Interviewer: The starting design is an 88-residue minibinder against adenylate kinase.

Target: MRIILLGAPGTGKGTQGKFITEKYNIPKISTGDILRESIYAQDTFGKMIQKTVEKGKLVSDKIVCDLIKIRIQKKDCINGFILDGFPRTIEQAHYLSNNKIKIDYVLEFIVPYKLILERISGRRIHLQSGRIYHIKFHPPKIENQDDLTGESLITREDDKKESVEKRLKEYEKLTHSVVNYYKNQKKIGNIKFFKINGINSSSIIKNQIEGILKKHF

Binder: MSSINGFGLWKEEVLELLYDAIQKVKNGKRPSAALRLIRLIFKMFKGLLSEGNARELEKAIEYFLSQPQSEENAKRLREILREVKAAQ

Modelled complex:
Amino acid sequence: MRIILLGAPGTGKGTQGKFITEKYNIPKISTGDILRESIYAQDTFGKMIQKTVEKGKLVSDKIVCDLIKIRIQKKDCINGFILDGFPRTIEQAHYLSNNKIKIDYVLEFIVPYKLILERISGRRIHLQSGRIYHIKFHPPKIENQDDLTGESLITREDDKKESVEKRLKEYEKLTHSVVNYYKNQKKIGNIKFFKINGINSSSIIKNQIEGILKKHF
Amino acid sequence: MSSINGFGLWKEEVLELLYDAIQKVKNGKRPSAALRLIRLIFKMFKGLLSEGNARELEKAIEYFLSQPQSEENAKRLREILREVKAAQ
């Protein structure tokens, strides 16, 4: 069972990835985790990445793709795996096909753009403690005041609507071609593609995913 | 987006990697490997942070790495990481 998870941060993708990992005994593989493991192990790739970065050179997509290929060949991937955060480009998606890495399912997590903005732009922080509030979902007892100190809350510059909008538009621009690629792969029968509505409760999404993956057989 | 580094990580994902590595240093689990990861990740991905956040985080990382057992340095680093994470 080989699964790709697509979705922006804040869509519930990570929570459902953990559920699938635990339910079906397959590892969740992210490019960040692979980087960490290579550096920790000081394997050939970890040493090469360190040398490349120390020389001020860029780590290529090919290096990342080669790390993915090696990772999915490990014993814990015998029953499949979950790719989270890979592919992120059409070139990376082609790498999987060109190397005959079969994918069974693509799950695209979708949350309306407006709702993601509301979740992020409503955040308020008490700077000294790091306590986080949300004007709608976790409001302070008194507007713009920290519950413990009474000190004022702030909005971070990066949480402002315009900053969040830029990041989400960039995410959509980068992932648009990858989503279209896998929709076409569905049309020709190579994979199963499902859209997951991230507005639904975690339990409803979990049940939807279970229904999809039980049909694997 | 971050295609120049090849890993395609979002700012939130970079910060999670840094946070996890710092906790491993603090907990004494694989401290040398975690220190290498902290330096490498910061060098690779500092361009995803605002200039002010990158400078403050770099300074706090260097203080922490010089004396990992210092509770003051660890507290300062955790505060900056919270601030940078909340800026998402």

How does it sit?

Designer: The binder's N-terminal loop lays Phe7 among the target's Thr31, Leu35, Ile49, Val59, Val64 and Leu67, and Trp10 against target Pro9, Arg88 and Tyr171. Its first helix supplies salt bridges, its second runs along target Ile39, Tyr40 and Val53, and its fourth reaches target Arg156. All structures and binding outcomes here are computed predictions, not experimental measurements.

Interviewer: Are the binder mutations Phe7 to Asp and Arg82 to Asn bad news for binding?

Designer: Yes, predicted binding suffers. The variant has no reliable pose, so its contacts are unknown. A carboxylate probably suits Phe7's greasy surroundings poorly, though binder Arg82, which grazed target Ser129 and Gly130, changes too.

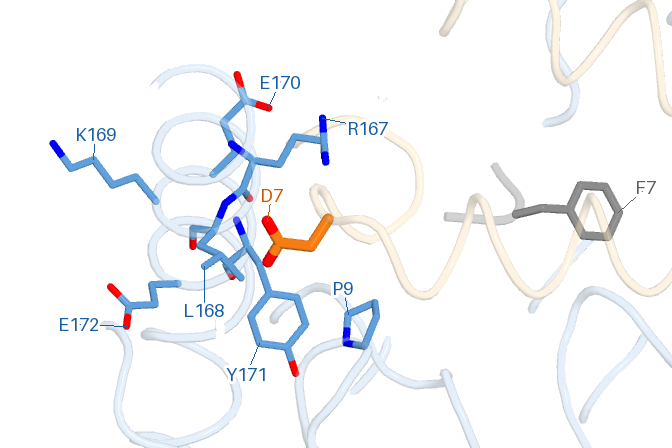
Phe7 to Asp laid onto the earlier pose, with the old side chain gray, the new one orange, and target residues including Pro9, Arg167 and Tyr171 blue. In every panel, a dashed line is a polar contact in that particular model; the text counts only contacts that most of the models share.

Interviewer: Judge Phe7 to Trp with Glu12 to Leu: does binding drop?

Designer: Yes, it is predicted to drop, and the binder cannot be placed with confidence. Tryptophan may be too bulky for phenylalanine's pocket, but this step also replaces binder Glu12, which brushed target Pro9.

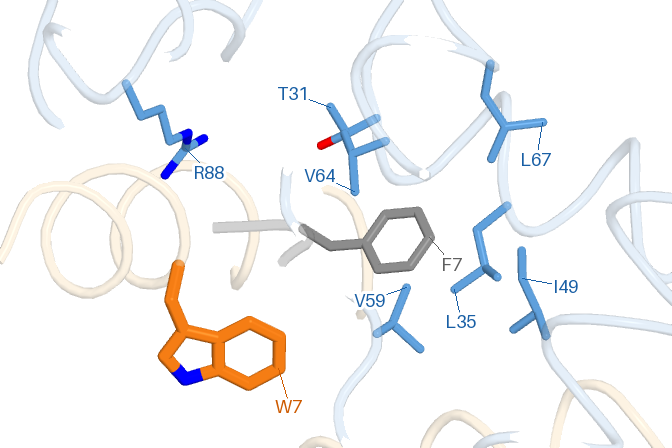
Phe7 to Trp laid onto the earlier pose, near target Thr31, Leu35, Val59 and Arg88.

Interviewer: Relative to the incumbent, still the starting design, is Phe7 to Tyr with Ala34 to Leu tighter or looser?

Designer: Looser, by prediction, with no dependable pose. Tyrosine's hydroxyl could be costly to bury among nonpolar side chains, or leucine could crowd target Tyr40, which binder Ala34 only skimmed.

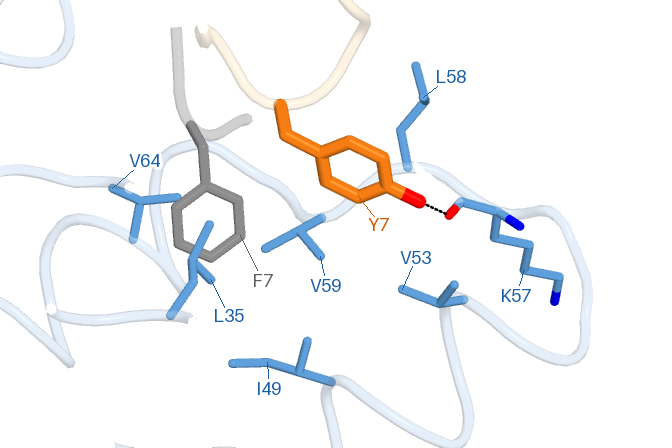
Phe7 to Tyr, with target Leu35, Ile49, Val53 and Val59.

Interviewer: How would Gly8 to Lys with Lys43 to Val change engagement with the target?

Designer: It weakens modelled engagement and leaves the pose uncertain. In the incumbent, Gly8's backbone hydrogen-bonds to target Arg88, and Lys43 rests on target Val53. A long, positive side chain beside that arginine is a plausible problem, though neither mutation is tested alone.

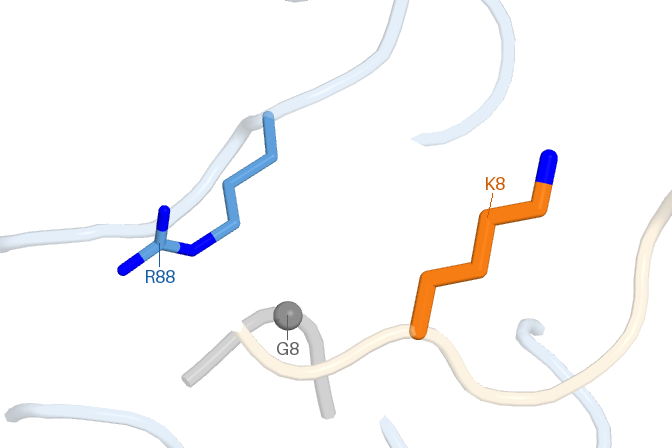
Gly8 to Lys, with target Arg88.

Interviewer: Does Ala33 to Tyr improve binding, or is it a liability?

Designer: It's a predicted liability. Binder Ala33 sits against target Tyr40, where there may be room for a methyl group but not a ring. Without a trustworthy pose for the variant, crowding remains an inference.

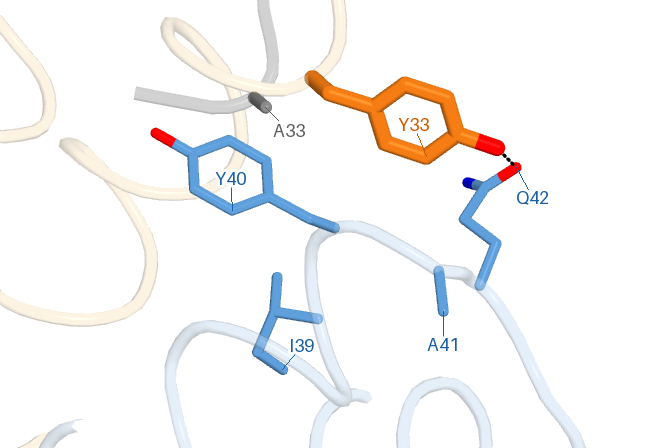
Ala33 to Tyr, with target Ile39, Tyr40, Ala41 and Gln42.

Interviewer: Real talk, is Ala87 to Arg bad news?

Designer: No, the prediction is neutral, so the incumbent stays. Alanine leaned on target Arg156, whereas arginine only grazes target Glu157. Binder Gly6 gains a backbone hydrogen bond to target Gln92, but binder Trp10 leaves target Arg88, and binder Lys24 nears the like-charged target Arg36. These changes may cancel.

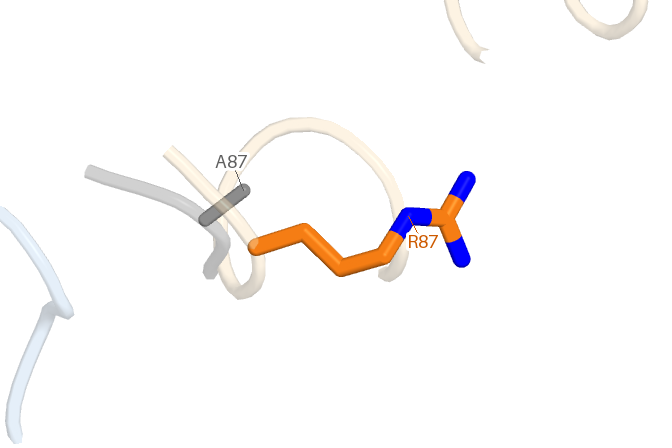
Ala87 to Arg, with the old binder laid onto the new pose and no target residue close enough to draw.

Interviewer: Judge Gly6 to Phe: does binding fall?

Designer: No, computed binding holds about steady, and the mutation is not kept. Glycine lay at the fringe of target Val59, Ser60, Asp61 and Val64. The pose shifts, yet the ring only skims target Leu58 and Val59, apparently burying too little to help.

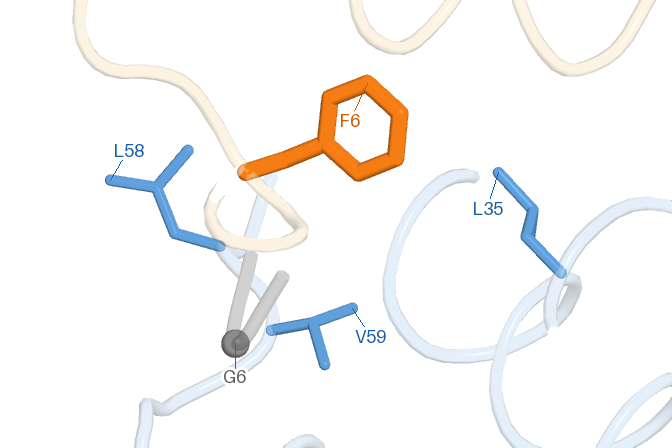
Gly6 to Phe, with the old binder laid onto the new pose beside target Leu35, Leu58 and Val59.

Interviewer: Against the incumbent, is Glu13 to Asp with Leu40 to Val tighter or looser?

Designer: Tighter in the prediction, so both carry forward. Binder Asp13 keeps the salt bridge to target Arg88, while Val40 keeps target Ile39 and Gln50 but gives up Val53. Binder Gly6 gains a backbone hydrogen bond to target Gln92, and binder Leu9 leaves target Gly32. Shorter side chains may let the binder settle better, but neither earns the credit alone.

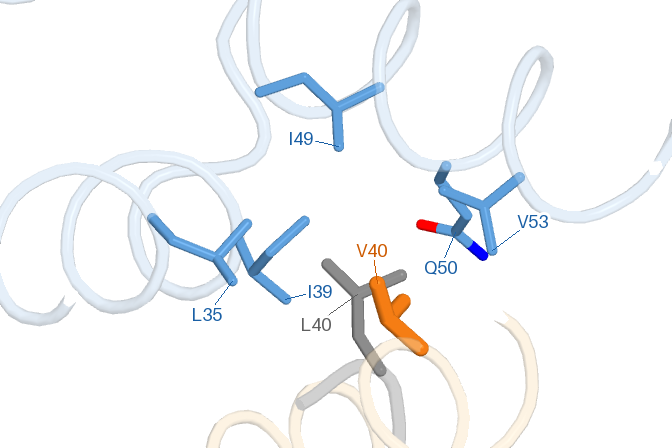
Leu40 to Val, with target Ile39, Gln50 and Val53.

Interviewer: What would Ile41 to Leu with Ala60 to His do to engagement?

Designer: They strengthen predicted engagement, making this the new incumbent. The contacts don't explain why. Binder position 41 only brushes target Leu35 either way, position 60 has no lasting target contact before or after, and binder Val40 loses target Gln50.

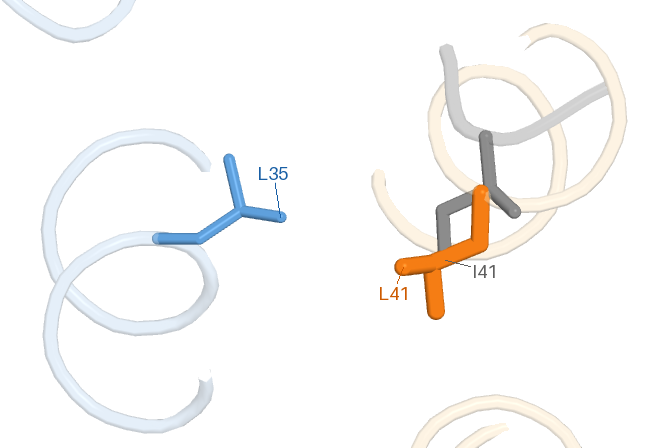
Ile41 to Leu, with target Leu35.

Interviewer: Is Lys59 to Ile an improvement or a liability?

Designer: It improves predicted binding greatly and joins the incumbent. Lysine, on the binder's third helix, had no stable partner on the target, whereas isoleucine nestles against target Leu127. The pose shifts, and binder Lys11 now lies against target Asp158 and Arg167, despite sharing the arginine's charge. This single mutation owns the gain, probably through both the hydrophobic contact and the reseating.

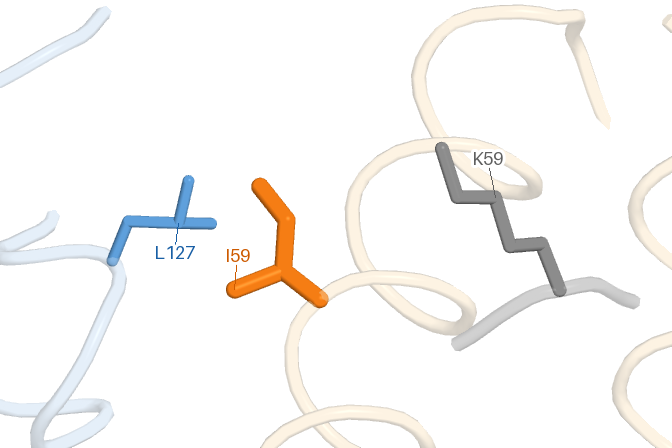
Lys59 to Ile, with the old binder laid onto the new pose beside target Leu127.

Interviewer: Is Phe7 to His with Glu12 to Arg bad news for binding?

Designer: Yes, predicted binding suffers badly. The pose moves, and histidine leaves the hydrophobic pocket, merely grazing target Leu174. The incumbent's Glu12 forms a salt bridge with target Arg167, and arginine puts a like charge there instead. Binder Gly8, Leu9 and Trp10 also lose contacts. New ones, including a salt bridge from binder Lys85 to target Asp158, apparently cannot compensate.

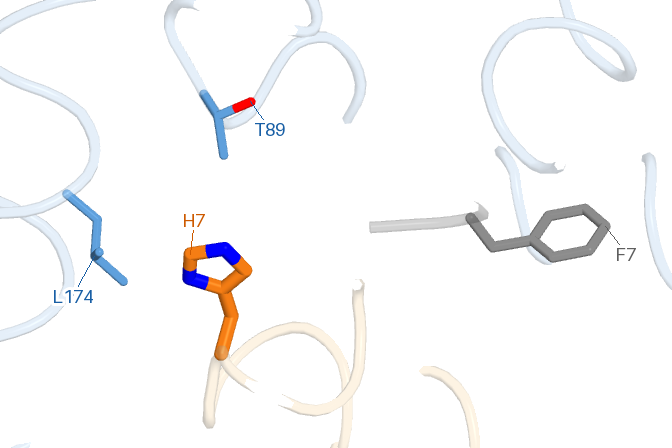
Phe7 to His, with the old binder laid onto the new pose beside target Thr89 and Leu174.

Interviewer: Judge Lys43 to Arg with His60 to Gln: does binding drop?

Designer: Yes, it drops steeply in the prediction. Arginine keeps target Val53 and adds Glu54, while glutamine loses histidine's light touch on target Leu127 and Gln128. Elsewhere, binder Arg39 loses its salt bridge to target Glu54, and binder Lys11 and Tyr19 lose packing against target Arg167 and Arg156, respectively. Those losses may explain the fall, but either mutation could be responsible.

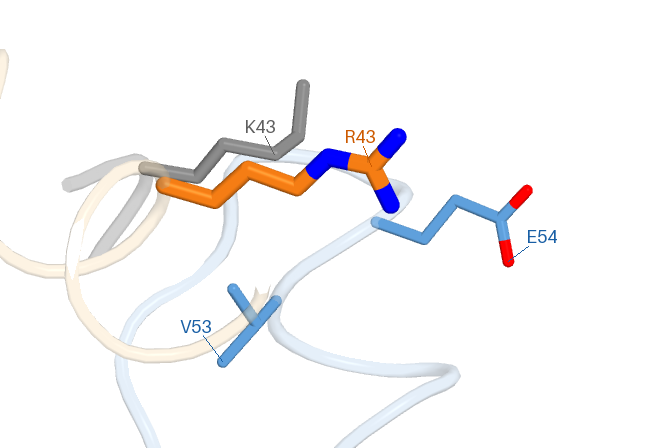
Lys43 to Arg, with target Val53 and Glu54.

Interviewer: Compared with the incumbent, is Phe7 to Tyr with Arg36 to Val tighter or looser?

Designer: Far looser, as modelled. In a shifted pose, tyrosine hydrogen-bonds to the backbone of target Lys57 and lies against Leu35, Val53, Leu58 and Val59, giving up Thr31, Ile49, Val64 and Leu67. Binder position 36 trades target Gln42 for Gln50. The hydroxyl may draw the ring out toward a polar partner, although this step doesn't isolate it.

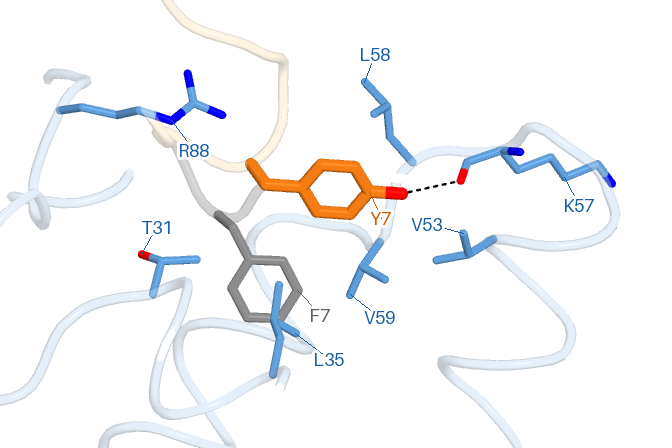
Phe7 to Tyr, with target Leu35, Val53, Lys57, Leu58 and Val59.

Interviewer: How would Gly6 to Gln with Lys43 to Glu affect engagement?

Designer: It weakens computed engagement. The incumbent's Gly6 makes backbone hydrogen bonds to target Val59 and Gln92. Glutamine contacts target Leu58 and Val59 and bonds to the latter's backbone, but loses Gln92. Binder Glu43 still meets target Val53, yet the salt bridge from binder Arg39 to target Glu54 disappears, perhaps disturbed by the added negative charge.

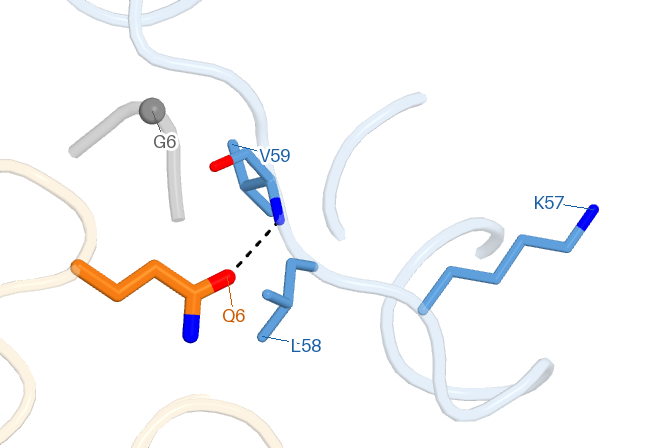
Gly6 to Gln, with the old binder laid onto the new pose beside target Lys57, Leu58 and Val59.

Interviewer: Does Arg36 to His help binding, or is it a liability?

Designer: It's expected to be a liability. Binder Arg36 rests against target Gln42, whereas histidine only skims target Ile39, Gln42 and Gln50. Binder Val40 regains target Gln50, but that seems not to make up for losing arginine's reach.

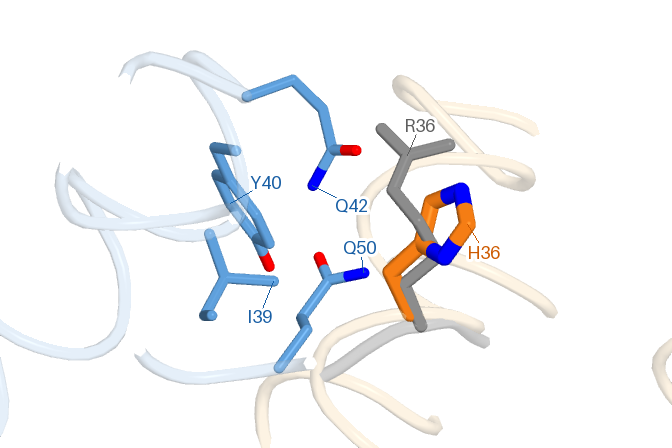
Arg36 to His, with target Ile39, Tyr40, Gln42 and Gln50.

Interviewer: Which design comes out best overall?

Designer: The one carrying Glu13 to Asp, Leu40 to Val, Ile41 to Leu, Lys59 to Ile and Ala60 to His. It is predicted to bind far better than the start, with a confidently modelled interface.

Its sequence: MSSINGFGLWKEDVLELLYDAIQKVKNGKRPSAALRLIRVLFKMFKGLLSEGNARELEIHIEYFLSQPQSEENAKRLREILREVKAAQ

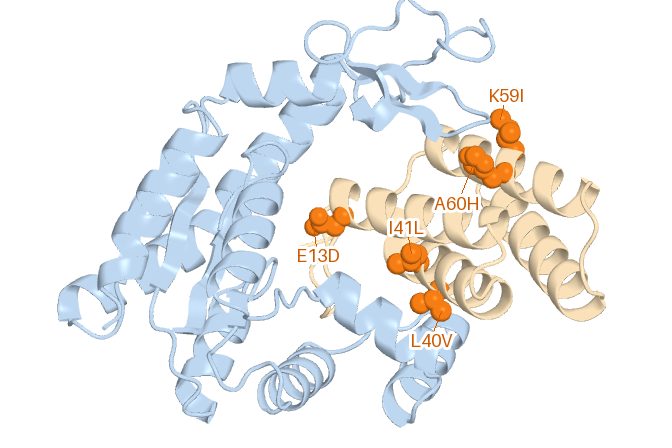
The whole final complex, with the target pale blue, the binder pale orange and side chains that differ from the start as orange spheres.

Interviewer: So what does this target want from a binder?

Designer: The predictions favor phenylalanine at binder position 7, in the hydrophobic pocket around target Leu35, Ile49 and Val59. Flanking glycines offer backbone hydrogen bonds, and binder Trp10 covers target Pro9 and Tyr171. The clearest single gain is nonpolar Ile59 against target Leu127. On the binder's second helix, they favor small Ala33 beside target Tyr40 and long Arg36 reaching target Gln42. The best design also pairs charges, with binder Glu12, Arg39 and Glu56 meeting target Arg167, Glu54 and Arg156, respectively. Binder Asp13 with Val40, and Leu41 with His60, are supported only as pairs.

The predictions argue against tyrosine at binder position 33 and histidine at 36. Every variant replacing binder Phe7, Gly8, Glu12 or Lys43 also fares worse, though always with a second mutation present, so the case for keeping each of those is less direct.